# Fitting a nanobody to an oyster CDC23 homolog

The target was cell division cycle protein 23 homolog isoform X2 from oysters (Ostreidae), possibly just one domain of it. Its site was largely helical, mixing nonpolar side chains with polar and charged ones. The binder was a 125-residue nanobody.

Target sequence: MKHFFLGHIYLELQLNEEGLKIYQHLMDKGFVKSSFIVSQVAMAYNNMREVYMTVNAFTELTKMDPNRLENMDYFSNTLYIKEMRADLAHLAHRCCDIDKYREETCVVIGKCE

Starting nanobody: QVQLVETGGGLVQTGGSLRLSCKASGRTDRIAASGWFRQAPGKERDFVAKIRNPSGSTTYADSVKGRFTISRDNASNMVYLLMNNLKPEDTAVYYCAARTGFFGPLREESDYDYWGQGTQVTVSS

The two are predicted to dock like this:
């Protein structure tokens, strides 16, 4: 539990590698992977500009939490930079189906242009 | 896509030492953990050791703790397995493995995405 909050605090301070180390410690102690932890890992890789690891983490996140819109704008930016057009269009369609008026959805749609 | 190539296997006497090397190439920036497995004739592929990125945290099978050391050189994309005090029961084909996903205990063969061709280690009496 203390390590959960410490990992979150590190990422809020943009100490991305330290946050990843905390979450690896949790995995080694047998803590169950959650959508929150997966989202923090995705954001940490995103902040480190580790593009492929970012896509992998966000892809897992959307499987775990199919109705999630939080941080999908960051995911869309990564897909845009890598020119993964089919994946970006799919993400835009999913976000629209969830809530077409959310800010994240609007950003994702804008990336498809 | 990640390619893994093991080297360093061979024949060694009981009590001897070997160092296995695993060279990773391709999209190595995607590797979140590396591991060594081994398979004796007629047996399943068994976990030996793993090392995580970025923490460097290591995990060993009980049968090799204190005798084997896994290490990684990220600059060269190399993973090593130093095997000391070798025993005849350590005789096996040793495989290097890589995992791109961040999560999980990574102790099972199915947890790893990429595999090398294997290198034979034979420990004589």
């Amino acid at each position: 539990m203390k390590h959960f909050f410490l990992g979150h605090i590190y990422l809020e301070l943009q100490l991305n590698e330290e946050g990843l180390k905390i979450y690896q410690h949790l995995m080694d102690k047998g803590f169950v992977k959650s959508s929150f932890i997966v989202s923090q890992v995705a954001m940490a890789y995103n902040n480190m500009r580790e593009v492929y690891m970012t896509v992998n983490a966000f892809t897992e996140l959307t499987k775990m939490d199919p109705n999630r819109l939080e941080n999908m704008d960051y995911f869309s930016n990564t897909l845009y930079i890598k020119e993964m057009r089919a994946d970006l269009a799919h993400l835009a369609h999913r976000c629209c189906d969830i809530d077409k008026y959310r800010e994240e959805t609007c950003v994702v749609i804008g990336k498809c242009e | 896509q990640v390619q893994l190539v093991e080297t360093g296997g061979g024949l060694v006497q009981t009590g001897g030492s070997l160092r296995l090397s695993c060279k990773a190439s391709g999209r190595t920036d995607r590797i979140a953990a590396s591991g060594w497995f081994r398979q004796a004739p007629g047996k399943e592929r068994d976990f030996v050791a793993k090392i995580r990125n970025p923490s460097g945290s290591t995990t060993y099978a009980d049968s090799v703790k204190g005798r084997f050391t896994i290490s990684r050189d990220n600059a060269s994309n190399m993973v090593y397995l130093l095997m000391n005090n070798l025993k005849p029961e350590d005789t096996a084909v040793y495989y290097c493995a890589a995992r791109t996903g961040f999560f999980g205990p990574l102790r099972e063969e199915s947890d790893y995405d990429y595999w090398g061709q294997g290198t034979q280690v034979t420990v004589s009496s």

Residues are numbered sequentially along each chain, not by an antibody scheme. Nothing here was measured: the structures and the binding outcomes are all predictions.

At the start, the nanobody's Arg30 in CDR1 rested on the target's Tyr52. In CDR2, Lys50 and Arg52 formed salt bridges to the target's Asp28. In CDR3, Phe102 and Phe103 lay across a patch that included the target's Met27, Val38, Val41 and Tyr45. Each round applied swaps to the best design so far, called the template, and was judged against it.

## Round 1: P54I and F103L

With P54I and F103L together, predicted affinity was higher. In CDR2, Pro54 had touched only the target's Leu20, while isoleucine also reached Tyr45, Met48 and Glu50. In CDR3, Leu103 traded phenylalanine's contacts with the target's Met27, Lys33, Val38 and Val41 for Val32 and Glu60, and neighboring Phe102 picked up the target's Val38. Better nonpolar packing may explain the gain, though neither swap can claim it alone. Both entered the template.

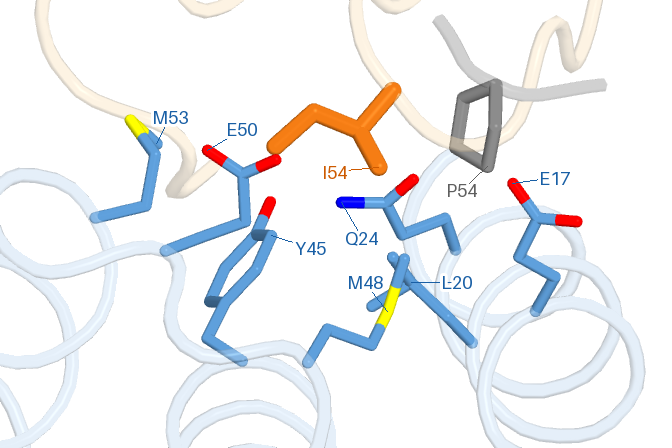
P54I near the target's Leu20, Tyr45, Met48 and Glu50, with the old side chain gray, the new one orange and target residues blue. In every panel, a dashed line is a polar contact in that particular model; a bond that most other predictions lack is treated as absent in the text.

## Round 2: P105D

P105D in CDR3 was predicted to be tolerated. Aspartate sat against the target's Asp28, as proline had, and the binder's Leu103 lost touch with the target's Val32. Two nearby acids might be expected to repel, but no clear penalty appeared. The template kept proline.

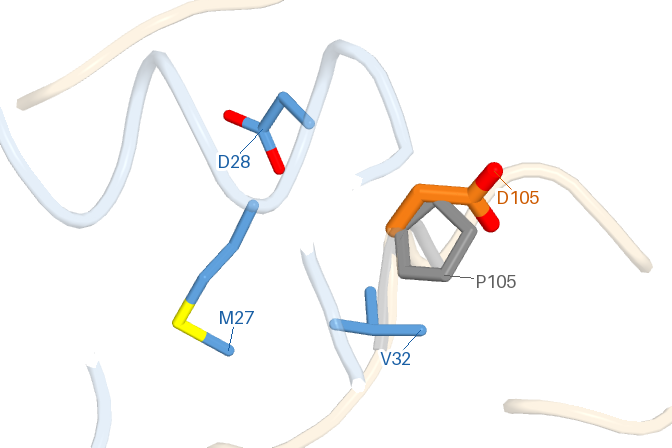
P105D beside the target's Met27, Asp28 and Val32.

## Round 3: S55D and F102M

Combining S55D with F102M was predicted to be severely damaging, and no reliable complex emerged. Ser55 had hydrogen-bonded to the target's Gln24 and touched Leu20 and Lys21. Phe102 had covered the target's Met27, Val38, Val41, Asn56, Ala57 and Glu60. Either adding a charge or replacing that broad ring with a flexible chain could have been responsible. Both swaps were dropped.

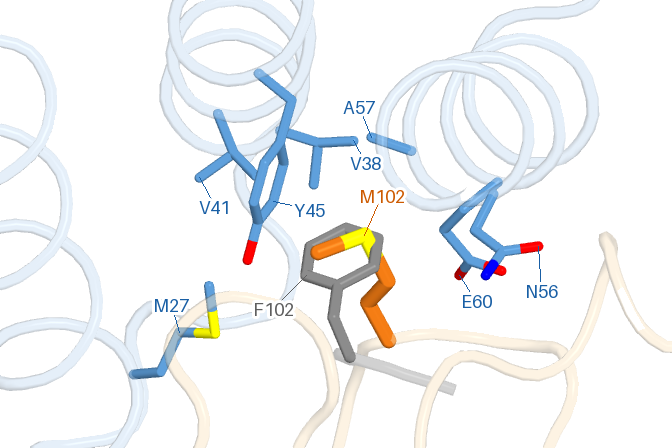
F102M among the target's Met27, Val38, Val41, Tyr45 and Asn56.

## Round 4: T100I

T100I left predicted affinity about the same. Thr100 in CDR3 had only grazed the target's Tyr52, Met53 and Asn56, and isoleucine merely brushed Met53, so the greasier side chain apparently found little to bury. The binder's Asp29 settled against the target's Tyr52, but the template stood.

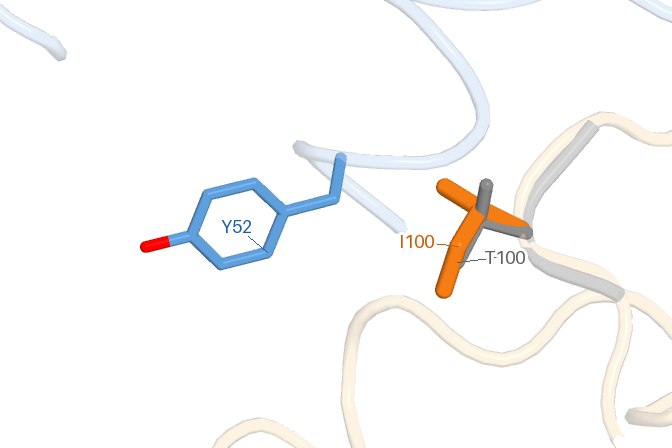
T100I with the target's Tyr52.

## Round 5: A32P and I54Y

Predicted affinity was lower with A32P and I54Y, and the nanobody shifted on the target. Pro32 kept alanine's contact with the target's Met53. Tyr54 exchanged the target's Met48 and Glu50 for Lys21 and Gln24, and both new residues made backbone hydrogen bonds to Gln24.

In CDR1, Arg30 left the target's Tyr52 and formed a salt bridge with Glu17, while the binder's Asp29 came close to the target's similarly charged Glu50. That repulsion and the disturbed packing may have outweighed the new bonds. Neither swap was kept.

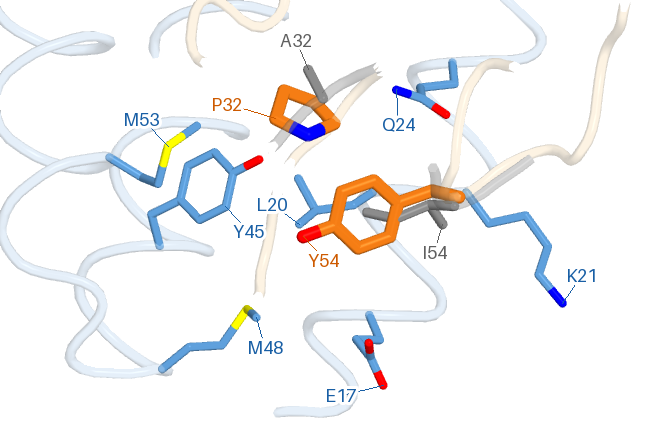
I54Y and A32P, with the old binder laid onto the new pose, near the target's Leu20, Gln24, Tyr45 and Met53.

## Round 6: G104R and P105D

G104R paired with P105D gave far lower predicted affinity and no dependable pose. Gly104 had skimmed the target's Met27, Asp28 and Val32, with Pro105 against Asp28. Since P105D alone had been tolerated, suspicion fell on arginine, which may have crowded the interface or prevented a turn that glycine allowed. The pair was discarded.

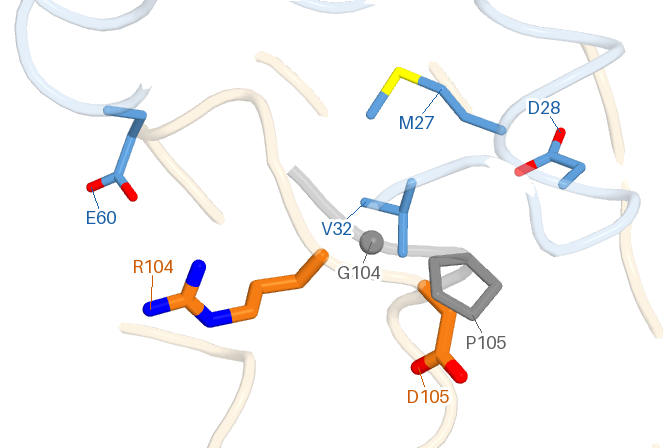
P105D and G104R by the target's Met27, Asp28, Val32 and Glu60.

## Round 7: D29W and L103Y

The swaps D29W and L103Y were predicted to be highly damaging, leaving the binding position unresolved. Asp29 had hardly reached the target's Tyr52, whereas Leu103 had nestled against the target's Val32 and Glu60. Both replacements added aromatic bulk, but their effects could not be separated. The template was unchanged.

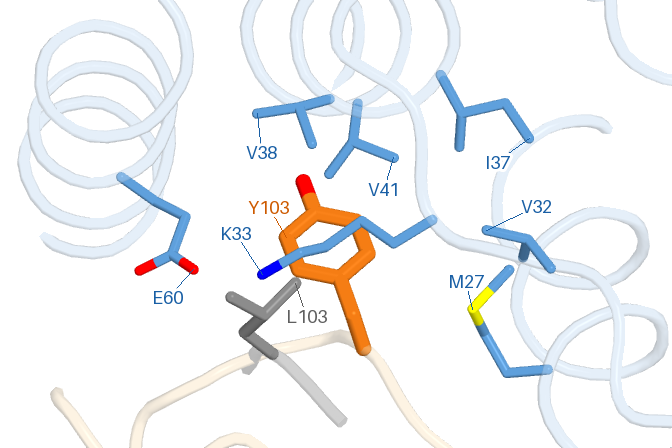
L103Y near the target's Met27, Val32, Val38 and Glu60.

## Round 8: S55G and S57T

Together, S55G and S57T were predicted to be advantageous. Gly55 gave up serine's packing and its hydrogen bond to the target's Gln24. Where Ser57 had bonded to the target's Asp28, threonine also reached Lys21 and Gln24, packing on both and hydrogen-bonding to Gln24. The binder's Ile54 added a backbone bond to that glutamine, though it slipped off the target's Leu20. CDR2 seemed to have found a better arrangement around Gln24, and both swaps were carried forward.

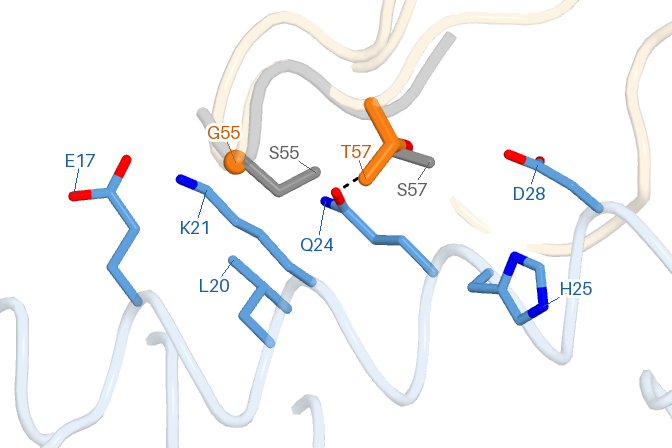
S57T and S55G along the target's Leu20, Lys21, Gln24 and Asp28.

## Round 9: P105I

Predicted affinity was higher with P105I. Proline had leaned on the target's Asp28, whereas isoleucine packed against Gly30 in a target loop. Glycine leaves backbone exposed, which a branched nonpolar side chain can cover, and removing proline may also have relaxed CDR3. The binder's Phe102 gained the target's Tyr45, and Ile54 recovered Leu20 while losing Met53. This became the template.

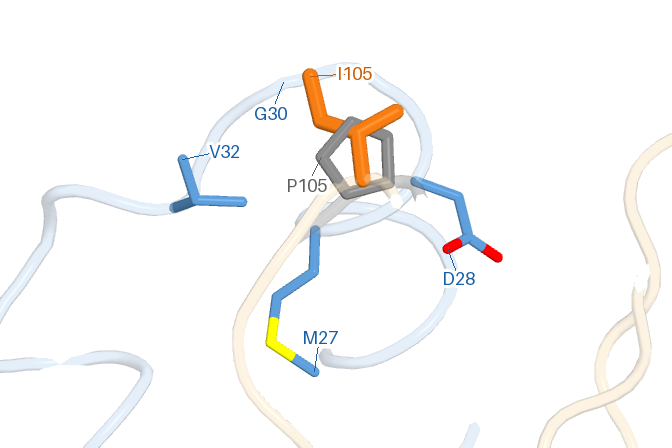
P105I next to the target's Met27, Asp28, Gly30 and Val32.

## Round 10: D29F and G55S

D29F with G55S made little difference to predicted affinity. Phe29 lay on the target's Tyr52, which aspartate had only brushed. Ser55 regained its contacts with the target's Leu20 and Lys21 and its bond to Gln24, but the binder's Ile54 and Thr57 lost their own bonds to that glutamine. One set of contacts apparently replaced another, and neither swap was adopted.

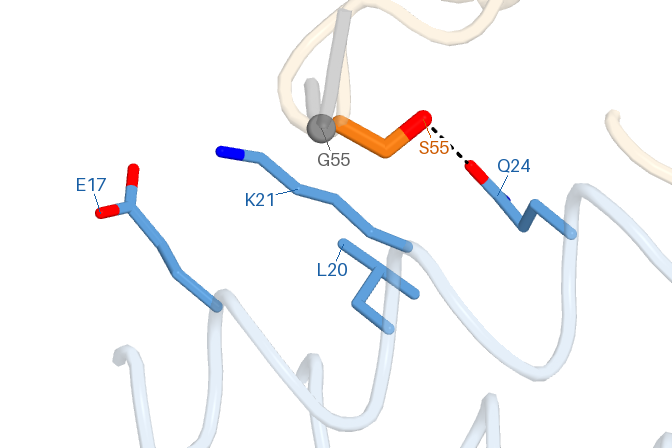
G55S facing the target's Glu17, Leu20, Lys21 and Gln24.

## Round 11: L103F and I105P

Restoring two starting residues through L103F and I105P made predicted affinity much lower. Phe103 returned to the target's Met27, Lys33, Val38 and Val41, and Pro105 lost the target's Gly30. CDR2 suffered too: Thr57 stopped packing on the target's Lys21 and Gln24, and Thr59 lost a hydrogen bond to Asp28. Undoing round 9 probably contributed, and the larger ring may have unsettled both loops. The template kept leucine and isoleucine.

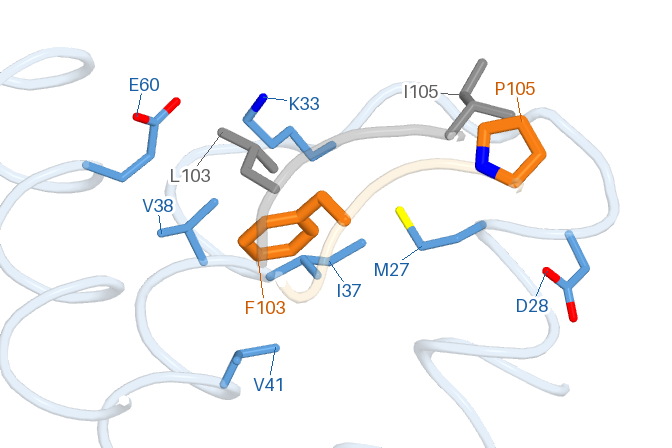
L103F and I105P near the target's Met27, Asp28, Lys33, Val38 and Val41.

## Round 12: F102Y

F102Y alone was predicted to be strongly damaging. Tyrosine kept most of phenylalanine's contacts and the backbone bond to the target's Asn56, but lost Val38 and Glu60. Burying a hydroxyl without a partner costs energy, a plausible problem in this largely nonpolar pocket. Phenylalanine stayed.

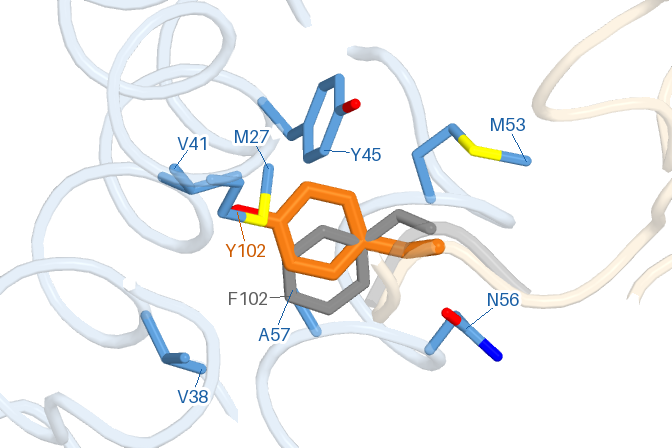
F102Y amid the target's Met27, Val38, Val41, Tyr45 and Ala57.

## Round 13: T100G and F102Y

Predicted affinity was also far lower with T100G and F102Y together. Glycine, like threonine, scarcely met the target's Met53 and Asn56. This time Tyr102 retained all of phenylalanine's contacts, so lost packing could not explain the result, and the hydroxyl remained the likelier cause. Both swaps were set aside.

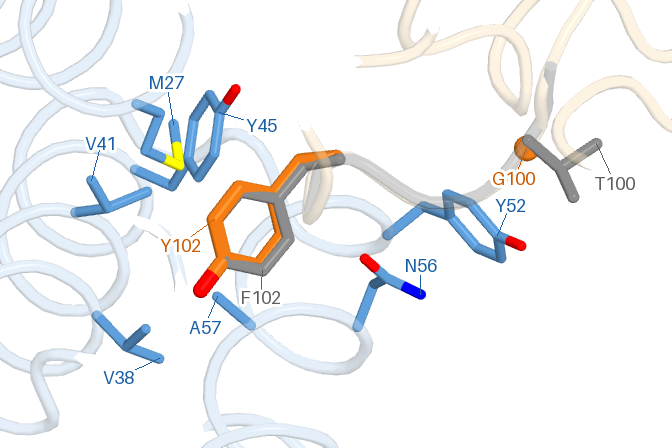
F102Y and T100G with the target's Val38, Val41, Tyr45, Tyr52 and Asn56.

## Round 14: D29F

On its own, D29F was predicted to be tolerated. The ring again turned a glancing contact with the target's Tyr52 into real packing, and the binder's Ile54 regained the target's Met53. Neither brought a clear benefit, so the template kept aspartate. The result also suggested that G55S had been roughly neutral in round 10.

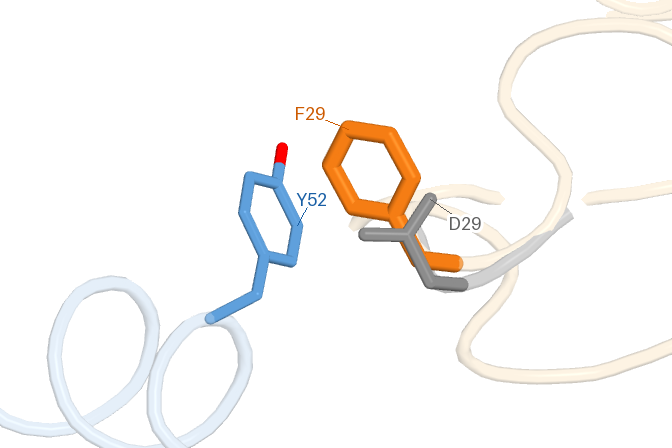
D29F beside the target's Tyr52.

## Round 15: G55W

G55W gave lower predicted affinity. Glycine had hovered near the target's Glu17, Leu20, Lys21 and Gln24, but tryptophan packed only on Glu17. The binder's Ile54 lost the target's Leu20 and its bond to Gln24, while Thr57 could now bond to Gln24 only through the backbone. The large ring seemed to displace its neighbors, and it was not retained.

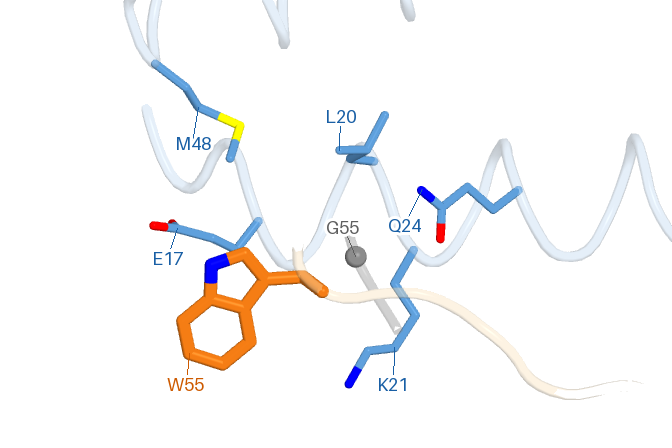
G55W by the target's Glu17, Leu20, Lys21 and Gln24.

## Round 16: T100I and F102V

Predicted affinity held roughly steady with T100I and F102V. Ile100 stayed peripheral, just reaching the target's Tyr52. Val102 lost the target's Met27, Val38, Val41 and Glu60, gained Met53, and kept Tyr45, Ala57 and the backbone bond to Asn56. The binder's Leu103 moved from the target's Val32 onto Met27 and Val38, plausibly filling space the ring had vacated. The template stayed as it was.

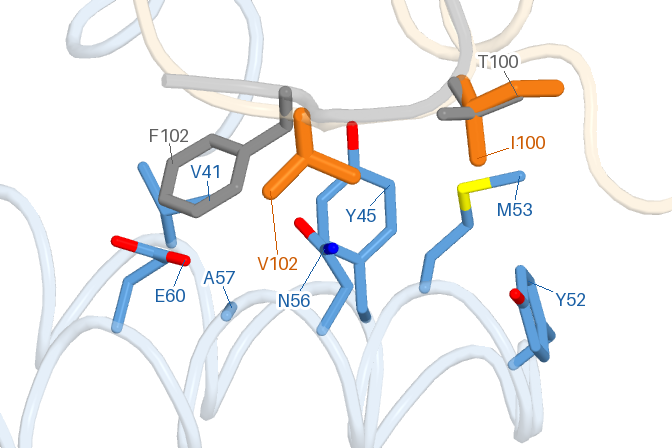
F102V and T100I near the target's Val41, Tyr45, Tyr52, Asn56 and Ala57.

## Round 17: N53I

N53I was predicted to be tolerated. Neither asparagine nor isoleucine made a lasting contact with the target from this CDR2 position, which probably explains why its polarity mattered so little. Asparagine remained.

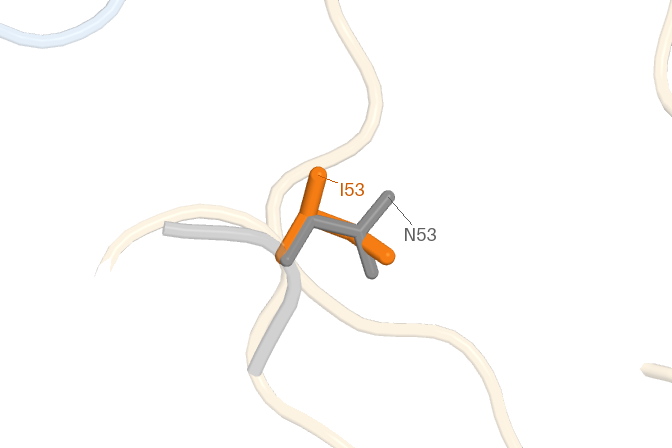
N53I, with no target residue close enough to be drawn.

## Round 18: R52Q and G55Y

R52Q plus G55Y was predicted to be very damaging, with no trustworthy placement of the nanobody. Arg52 had packed on the target's Gln24 and formed a salt bridge with Asp28, which neutral glutamine cannot do. Tyr55 added bulk where tryptophan had already fared poorly. Either could have contributed, and both were dropped.

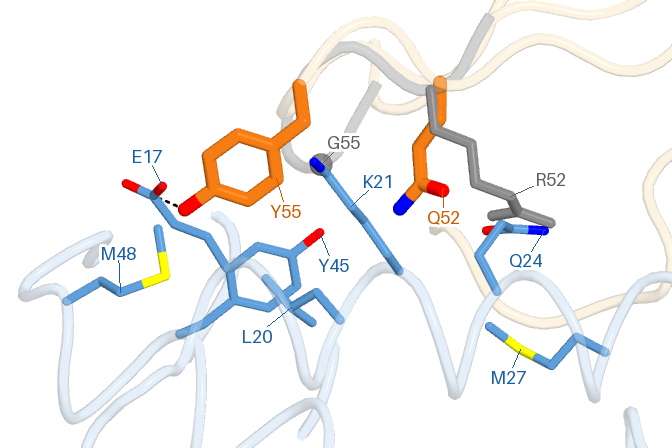
G55Y and R52Q near the target's Leu20, Lys21, Gln24 and Met27.

## Round 19: G55A

With G55A, predicted affinity barely moved. The added methyl group packed on the target's Leu20 and Lys21, but the binder's Thr57 lost Lys21, and the backbone bond to the target's Gln24 passed from Ile54 to Asn53. Gains and losses seemed to cancel, so glycine stayed.

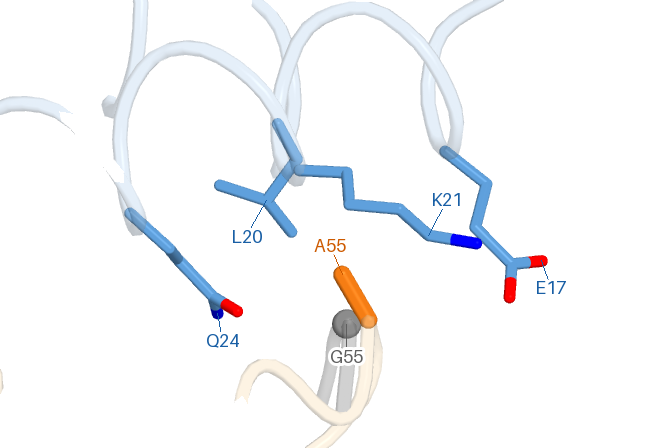
G55A alongside the target's Glu17, Leu20, Lys21 and Gln24.

## The best design

The round 9 template finished on top, carrying P54I, S55G, S57T, F103L and P105I. Its predicted affinity was much higher than that of the starting nanobody, though confidence in the modelled interface was only moderate.

Final nanobody: QVQLVETGGGLVQTGGSLRLSCKASGRTDRIAASGWFRQAPGKERDFVAKIRNIGGTTTYADSVKGRFTISRDNASNMVYLLMNNLKPEDTAVYYCAARTGFLGILREESDYDYWGQGTQVTVSS

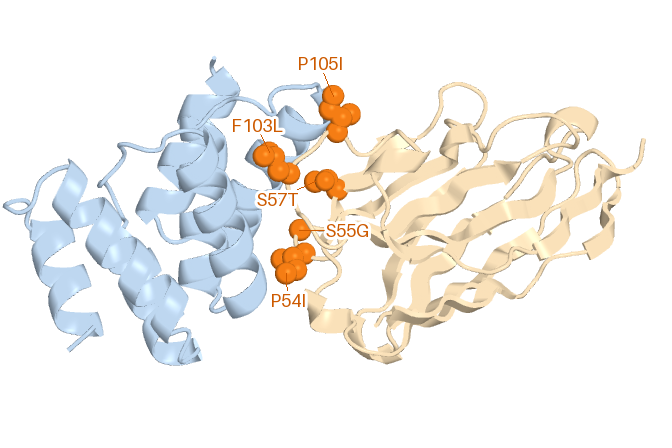
The whole final complex, with the target pale blue, the binder pale orange and side chains that differ from the start as orange spheres.

## What this target wants

In CDR3, the predictions favored nonpolar side chains: Phe102 over the target's Met27, Val38, Val41 and Tyr45, Leu103 against Val32 and Glu60, and Ile105 on Gly30. Valine at binder position 102 was tolerated in a design where Leu103 shifted to cover part of the patch.

In CDR2, they favored Ile54 on the target's Leu20, Tyr45 and Met48, a small uncharged residue at 55, and Thr57 hydrogen-bonding to the target's Gln24 and Asp28. That aspartate also held salt bridges with the binder's Lys50 and Arg52 and a hydrogen bond with Thr59, so those residues look worth keeping, although none was tested alone. The swaps at binder positions 29, 53 and 100 showed no clear benefit.

The predictions argued most directly against tyrosine at binder position 102 and tryptophan at 55. Paired swaps also cast doubt on aromatic rings at 54 and 103, and on replacing Gly104 with a large residue.